Q: The target is the VapC45 PIN like domain-containing protein from Caudoviricetes, with this sequence: MARHRQKPDLVDARQFTGGHENAEALLIWLKSKGCDADWVDNQSVLDIHLVERLQFIAPGSESIIRSAYRKDWIVLKGTNNWRIFSDRSFRERFEKI

The starting antibody Fv, numbered sequentially along each chain, is: VH: EVQLVESGAEVKKPGSSVKVSCKASGGTFKFLIISWVRQAPGQGLEWMGRILRSSGTARYAQKFQGRVTITADESTSTAYMELSSLRSEDTAVYYCARNEHVGDIDIMAYWGQGTTVTVSS VL: QSALTQPASVSGSLGQSVTISCTGTSSDIGDYDYVSWYQQHPGKAPNLMIYDDLRASGVSNRFSGSKSGNTASLTISGLQAEDEADYYCSSSDLNTKFVFGGGTKLTVL

This is the structural model for those sequences.
């Protein structure tokens, strides 16, 4: 009987920590993967519920918006399989290599 | 303040079409998604489809594919839902809703007042 | 389109607690499907109450949501007369699949 072990799934995962430097790096990364992306900062006084977030739409999914809030992780598996995890959920499911 | 105002009630004959408008105001987010949901008298909610206003890209529930067309006009901040080949069972209140997104969670956070469409001969 | 099963009605007395269930298949309420809850009073548009296990802005902490397996639950504690309404669960996923449950009429006795 030949036994095999399933290969571990590797992802490209990056945390949104907020602020201009972090947001711009993530926007560059997301756009390099073909996403349309925007940073909504918390400096607007016109929307009383505005909270800093990074929003993006992946290629081929133009009606699906994903929003990462501070401490959230943006995770890419393969070429276009995107997920967003809270920091706690991410640490429960993934490890750095 | 986010506000959605729909067009007025309509009475239609079987076989015709109806086009309901939804003017969205408040908020200046780049990504604005409008969904359409209907509710027949005494019945539950049915999601019909949605549109991303900036690209004009629409998606439809399988039940309505081929009969519904959802469009948007950026210059007037208005989305439209057109339902063709009307039948009596299409008599319903038609709601527009603005989607919001938290992580991967898609919610209908803001709702229009509803447009009553009556299909009768 | 009602792939999500809710009881047609539930009832509870003032001050008590009730739980409304929402059950789907693994393709409707799986690990990556999020369940939300909407309240609708007669003649009014639906109003978002719960998304996943979080309350929408302004919603009383008497409302809570949970999910276990393929069943989501909305629990309302300290029932008040104004809680009498129809309640809908909804499910969405990363593929823009969006579906409502059939609705539950809550009667406050």
């Amino acid at each position: 009987m030949a036994r095999h072990r399933q290969k571990p799934d590797l992802v490209d995962a990056r945390q949104f920590t907020g602020g201009h430097e972090n947001a711009e790096a993530l926007l560059i990364w997301l756009k390099s993967k073909g996403c349309d992306a925007d940073w909504v900062d918390n400096q607007s006084v016109l929307d009383i519920h505005l909270v800093e977030r990074l929003q993006f739409i992946a290629p081929g999914s133009e009606s699906i918006i994903r929003s990462a809030y501070r401490k959230d992780w943006i995770v890419l598996k393969g070429t276009n399989n995107w997920r967003i995890f809270s920091d706690r959920s991410f640490r429960e499911r993934f490890e750095k290599i | 303040e986010v506000q959605l105002v729909e067009s007025g009630a309509e009475v239609k004959k079987p076989g015709s079409s109806v086009k309901v408008s939804c003017k969205a105001s408040g908020g200046t987010f780049k990504f604005l998604i409008i969904s359409w949901v209907r509710q027949a008298p005494g019945q539950g909610l049915e999601w019909m489809g949605r549109i991303l206003r900036s690209s004009g890209t629409a998606r439809y529930a399988q039940k309505f594919q081929g009969r519904v067309t959802i469009t948007a006009d950026e210059s007037t901040s208005t989305a439209y839902m057109e339902l063709s080949s009307l039948r009596s069972e299409d008599t319903a209140v038609y709601y527009c809703a603005r989607n919001e997104h938290v992580g991967d969670i898609d919610i209908m956070a803001y709702w229009g007042q509803g447009t009553t469409v009556t299909v009768s001969s | 389109q009602s792939a999500l099963t809710q009881p047609a009605s539930v009832s509870g007395s003032l001050g008590q607690s009730v739980t409304i269930s929402c059950t789907g298949t693994s393709s409707d309420i799986g690990d990556y499907d999020y369940v939300s809850w909407y309240q609708q009073h007669p003649g009014k548009a639906p109003n978002l109450m719960i998304y996943d296990d979080l309350r929408a802005s302004g919603v009383s902490n008497r409302f809570s949501g949970s999910k276990s397996g393929n069943t989501a639950s909305l629990t309302i504690s300290g029932l008040q007369a104004e809680d009498e309404a129809d309640y809908y669960c909804s499910s969405s996923d990363l593929n823009t699949k969006f579906v409502f449950g059939g609705g539950t009429k809550l009667t406050v006795l």

All structures and binding effects here are inferred by computation, and none is measured.

What comes of the first round, heavy D104E?

A: The score rates it about level with the start, which remains the running best. Heavy D104, in CDR-H3, forms salt bridges with target R66 and R83, rests against R83 and I84, and hydrogen-bonds to the I84 backbone. Glutamate, a methylene longer, keeps the R83 interactions and the hydrogen bond but gives up the R66 bridge and the I84 packing. Keeping the negative charge appears to make the extra length tolerable.

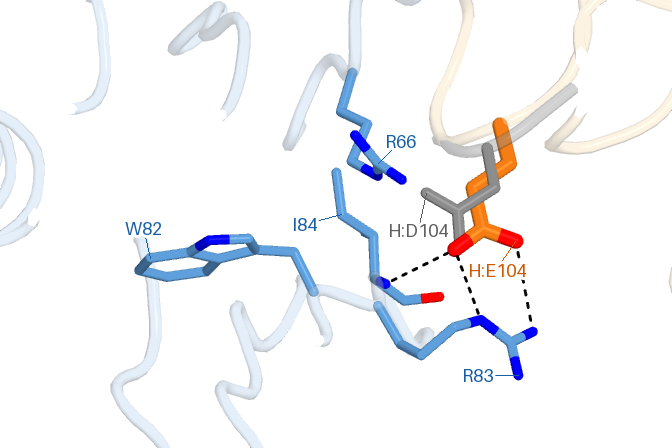
Heavy D104E is shown with the old side chain in gray, the new one in orange, and target R66, W82, R83 and I84 in blue. Only one of the repeated predictions is pictured each time, with dashes for its possible hydrogen bonds; the description keeps to bonds found in a majority of the models.

Q: How does heavy F31S fare?

A: It is strongly disfavored by the calculation. In CDR-H1, the ring of heavy F31 lies across target D36, Q55, I57 and I65. With serine, the complex cannot be modelled reliably. A small polar side chain presumably leaves uncovered the nonpolar surface of those isoleucines.

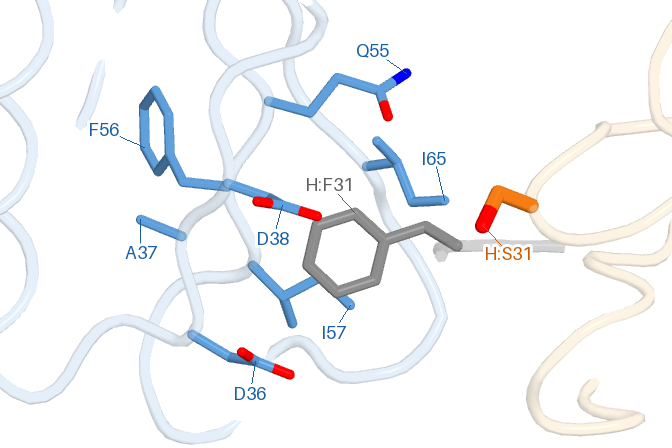
Heavy F31S is shown beside target D36, Q55, I57 and I65.

Q: And heavy D104P + light S57R?

A: That pair is far inferior by the score. Proline removes the acid that pairs with target R66 and R83, and it restricts the CDR-H3 backbone. Light S57, in CDR-L2, only grazes target H49, and arginine adds bulk and positive charge there. No dependable binding arrangement emerges, and the loss cannot be assigned to either change alone.

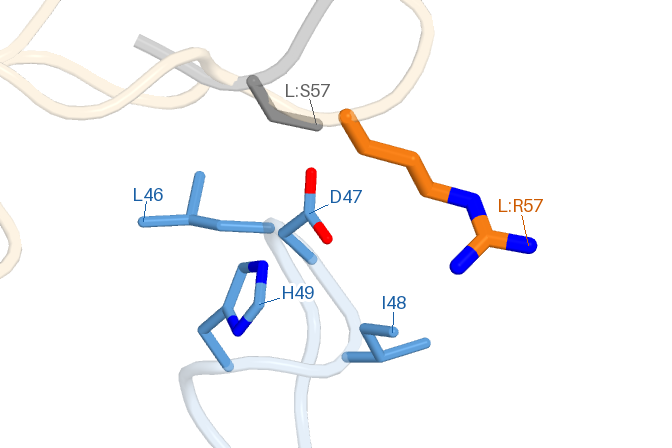
Light S57R appears near target L46, D47, I48 and H49.

Q: What about heavy F31I?

A: The calculation disfavors it heavily. Isoleucine is hydrophobic like phenylalanine, yet the antibody's placement becomes uncertain. Hydrophobicity alone seems insufficient: a compact, branched side chain probably cannot span the patch from target D36 to I65 as a flat ring does.

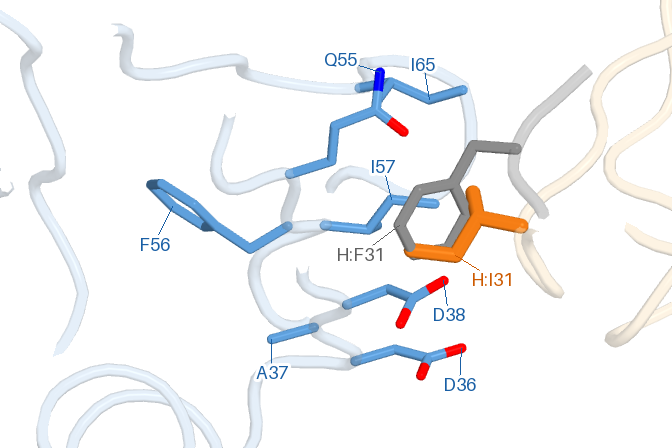
Heavy F31I is drawn with target D36, Q55, I57 and I65.

Q: Where does heavy F31N land?

A: By the score, it is far inferior to the running best. Asparagine has a planar amide, but it is short and polar, likely a poor substitute for a ring against target I57 and I65. The model is too uncertain to say what it touches.

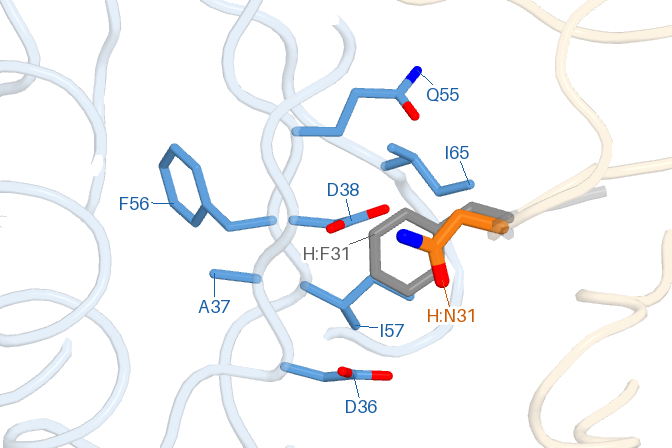
Target D36, Q55, I57 and I65 surround the site of heavy F31N.

Q: What happens with heavy D104Q?

A: This change is disfavored by the calculation. Glutamine can hydrogen-bond but cannot form salt bridges with target R66 or R83, and it yields no trustworthy bound structure. Since the similarly sized glutamate is tolerated, the missing charge is the likely cause.

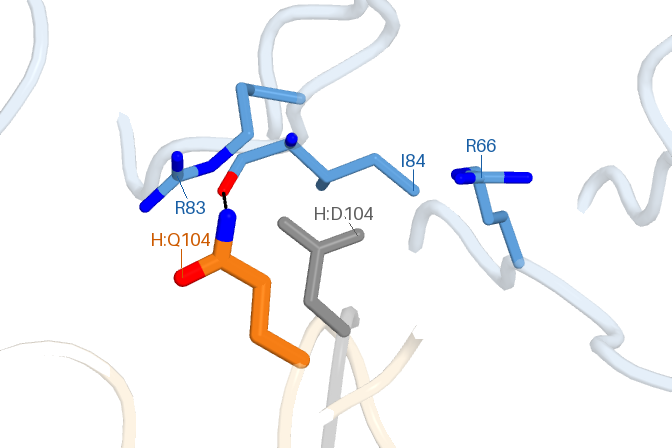
Heavy D104Q is shown with target R66, R83 and I84.

Q: How does heavy F29L + light N95D compare?

A: It is superior by the score and becomes the running best, so both changes carry forward. Heavy F29, in CDR-H1, leans on target V40, L50 and R53, whereas the smaller leucine keeps only V40. Light position 95, in CDR-L3, merely brushes target I64 as either asparagine or aspartate. These contacts do not explain the gain, and neither change can take the credit separately.

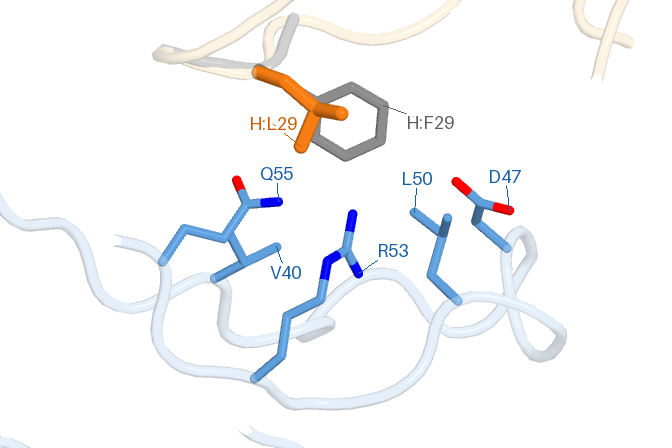
Heavy F29L appears alongside target V40, L50 and R53.

Q: What does light Y32F do?

A: The calculation disfavors it. Light Y32, in CDR-L1, sits against target R83, while phenylalanine makes only glancing contact with target R83 and R93. The side chains differ by just a hydroxyl, which may help seat the ring in these polar, positively charged surroundings.

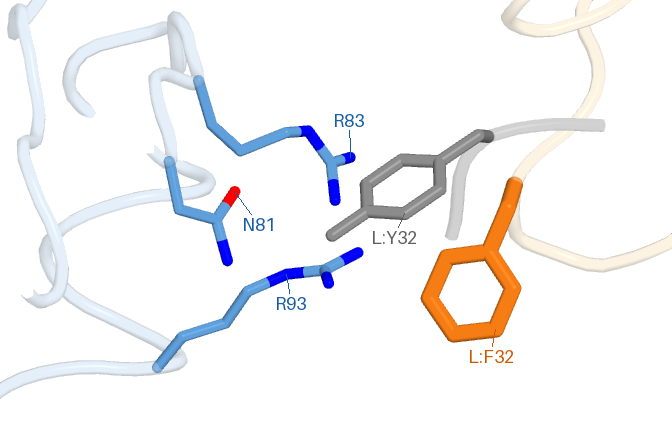
Light Y32F is drawn near target N81, R83 and R93.

Q: And heavy L52H?

A: It comes out inferior by the score. Heavy L52, in CDR-H2, lightly skims target I57, E62 and I65. Histidine presses against target S63 and hydrogen-bonds to its backbone, and the antibody shifts. Heavy T28 takes over target V40 from heavy L29, and heavy H101 gains a hydrogen bond to the target I65 backbone. However, heavy D104 loses its salt bridge to target R66, light T96 leaves target I64, and heavy R98 approaches the like-charged target R53. The local gain seems to cost more elsewhere.

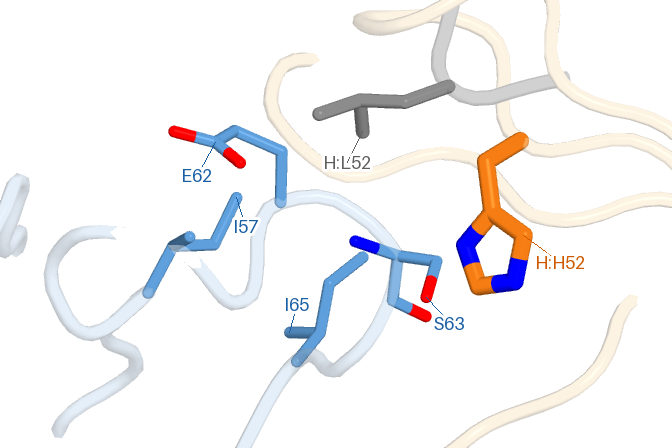
Heavy L52H is shown among target I57, E62, S63 and I65.

Q: What is the result for heavy F31W?

A: The calculation has no real preference, so the running best keeps phenylalanine. Tryptophan retains the contacts with target D36, A37, Q55, I57 and I65 and extends to D38 and F56. Heavy L52 also meets target S63, while heavy L29 loses target V40. Set beside serine, isoleucine and asparagine, this suggests that the patch suits a broad aromatic face, though a larger one brings no net benefit.

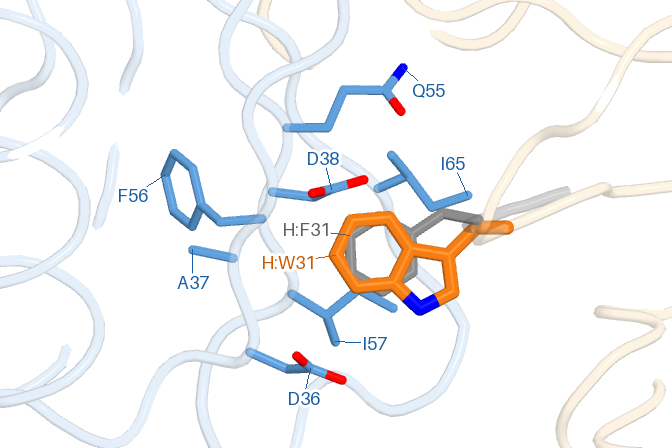
Heavy F31W appears with target D36, A37, D38, Q55, F56, I57 and I65.

Q: How does heavy R50T turn out?

A: It is sharply disfavored by the calculation. Heavy R50 reaches from CDR-H2 to hydrogen-bond with the backbone of target S63. Threonine is probably too short to do the same, although the variant gives no reliable structure in which to check this.

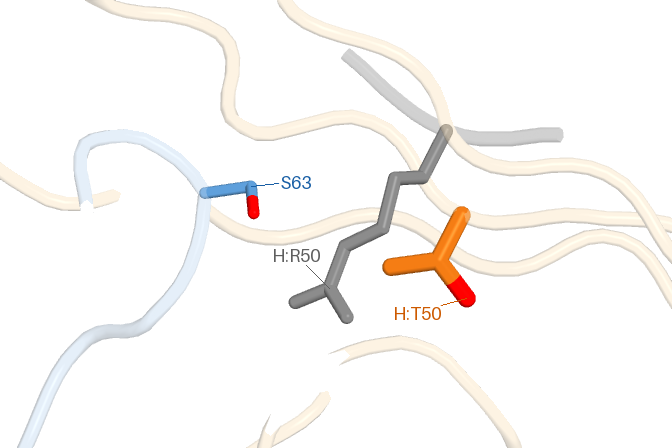
Heavy R50T is drawn next to target S63.

Q: What about light T96G?

A: This one is favored by the calculation and joins the running best. Light T96, in CDR-L3, rests on target S63 and I64, and glycine retains only a faint touch on I64. Heavy R98 also comes near target R53, an ordinarily unfavorable meeting of like charges. The contacts therefore do not account for the gain; glycine may let the loop settle more comfortably, but that is conjecture.

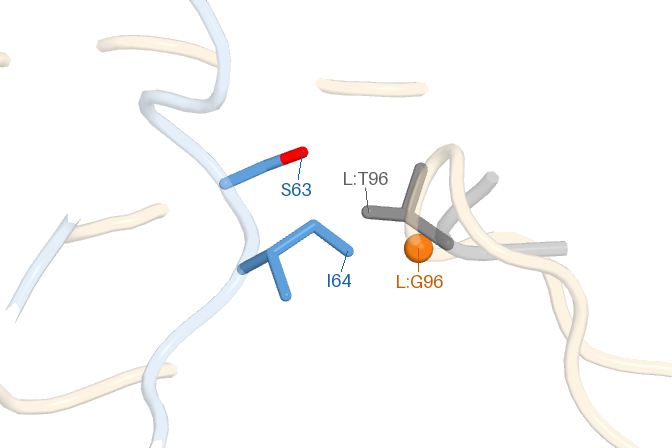
Light T96G is shown beside target S63 and I64.

Q: How does the round with heavy D104S + light Y32L go?

A: The pair is inferior by the score. Serine stays loosely near target R66, R83 and I84, without the aspartate's salt bridges or its hydrogen bond to the backbone. Light Y32 only grazes target R83 in the running best, and leucine has no consistent target contact. Heavy R59 gains a hydrogen bond to target S63, evidently without making up the difference. Losing the acid is a plausible cause, but the changes are not separated here.

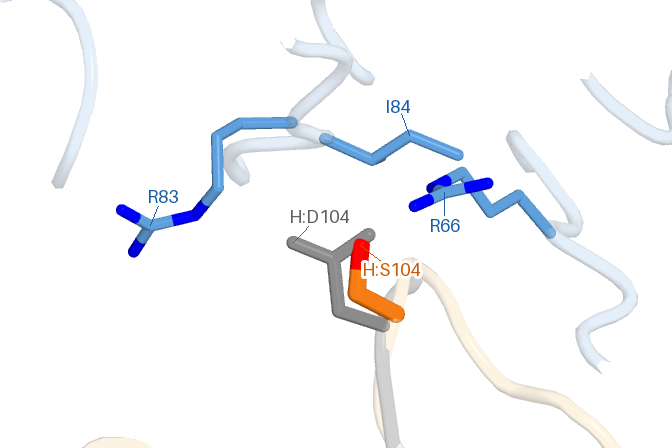
Heavy D104S appears with target R66, R83 and I84.

Q: And heavy E100D?

A: The calculation disfavors it. Heavy E100, in CDR-H3, forms a salt bridge with target R53, and so does aspartate, so the contacts offer no clear explanation. The shorter side chain may hold that bridge in a less comfortable geometry.

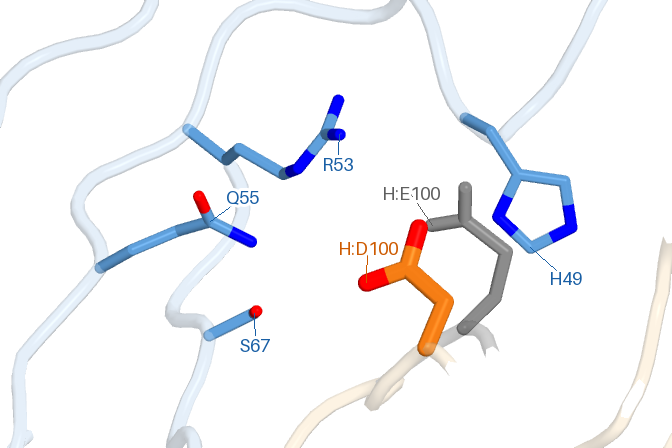
Heavy E100D is drawn among target H49, R53, Q55 and S67.

Q: What comes of heavy H101I + heavy D104Y?

A: By the score, it is inferior by a wide margin. In CDR-H3, isoleucine preserves the histidine's packing against target I65 and its backbone hydrogen bond to target S67. Tyrosine forfeits the salt bridges to target R66 and R83 and the hydrogen bond to I84, which it now scarcely reaches. Heavy R59 again picks up a hydrogen bond to target S63. The lost contacts point toward heavy D104Y, though heavy H101I is not tested alone.

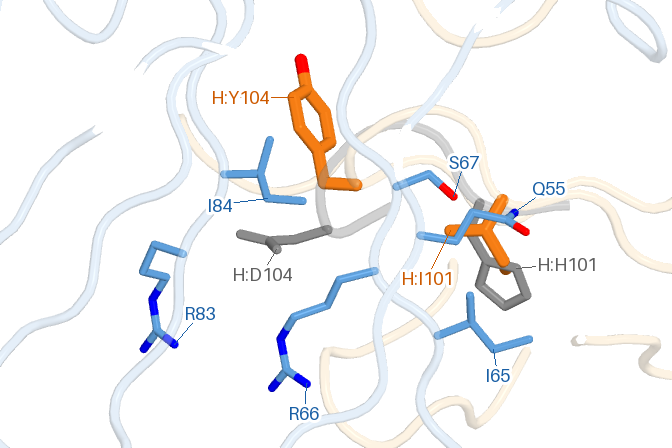
Heavy H101I + heavy D104Y is shown with target I65, R66, S67, R83 and I84.

Q: Where does heavy L29I stand?

A: It is superior by the score and is carried into the running best. Leucine at this stage lies against target V40 and R53, and isoleucine keeps only V40. The antibody shifts, and heavy Y110 in CDR-H3 gains a hydrogen bond to the backbone of target V45. Because the side chains are isomers, the benefit probably comes from shape, with branching nearer the backbone allowing a different seating.

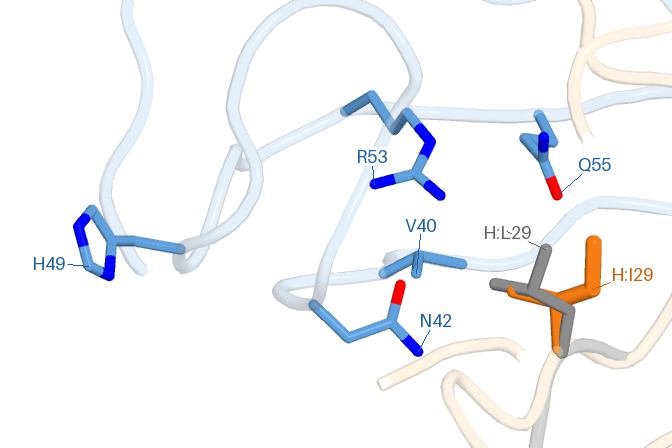
Heavy L29I appears near target V40, N42 and R53.

Q: How does heavy I29F + heavy F31Y fare?

A: The calculation strongly disfavors it. Phenylalanine at heavy 29 meets target N42 in place of V40. Tyrosine at heavy 31 keeps the old ring's contacts, adds target D38, and hydrogen-bonds to target D36 and the backbones of D36 and A37. Elsewhere, heavy T57 gains a hydrogen bond to target E62, light L94 meets target R83, and heavy R98 moves away from target R53. However, heavy L52 loses target S63, and heavy Y110 loses its bond to target V45. Added hydrogen bonds may not repay the cost of burying polar groups or altering the fit, and neither change can be blamed alone.

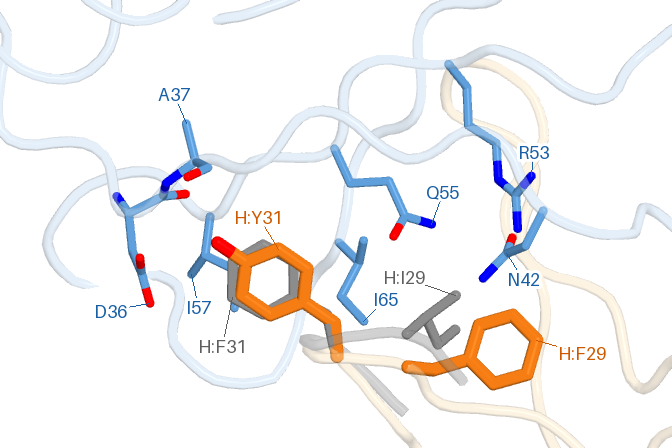
Heavy I29F + heavy F31Y is drawn with target D36, A37, N42, Q55, I57 and I65.

Q: Which design is best overall?

A: The one carrying heavy F29I + light N95D + light T96G relative to the start. It is far superior to the start by the score, and its interface is predicted with confidence. Its sequence is: VH: EVQLVESGAEVKKPGSSVKVSCKASGGTIKFLIISWVRQAPGQGLEWMGRILRSSGTARYAQKFQGRVTITADESTSTAYMELSSLRSEDTAVYYCARNEHVGDIDIMAYWGQGTTVTVSS VL: QSALTQPASVSGSLGQSVTISCTGTSSDIGDYDYVSWYQQHPGKAPNLMIYDDLRASGVSNRFSGSKSGNTASLTISGLQAEDEADYYCSSSDLDGKFVFGGGTKLTVL

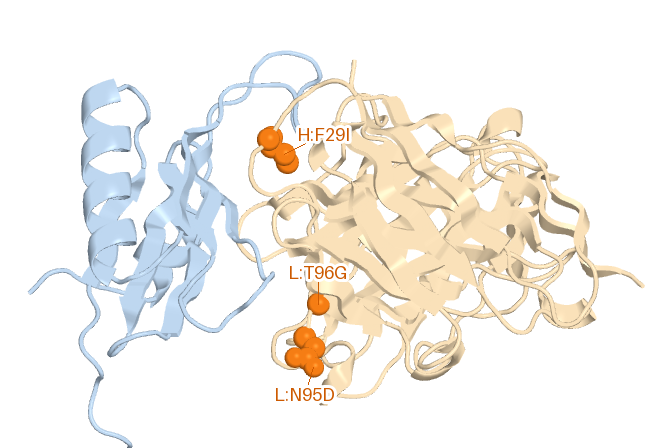
The whole final complex is shown with the target in pale blue, the binder in pale orange, and the side chains that differ from the start as orange spheres.

Q: What does this target want from a binder?

A: The predictions favor an aromatic face at heavy 31, phenylalanine or tryptophan, over target D36, Q55, I57 and I65. They favor an acid at heavy 104 beside target R66 and R83, glutamate over aspartate at heavy 100 opposite target R53, and the long reach of heavy R50 toward target S63. In the model, CDR-H3 also holds target S67 through the backbones of heavy H101 and G103, and gathers around target V45.

Around that core, they prefer isoleucine to leucine at heavy 29 against target V40, glycine to threonine at light 96, and tyrosine to phenylalanine at light 32. Aspartate at light 95 is retained without separate evidence of benefit.

They argue against small or nonaromatic residues at heavy 31, a neutral residue at heavy 104, threonine at heavy 50 and histidine at heavy 52. Extra contacts alone do not earn their favor, since a new bond can come with losses elsewhere in the interface.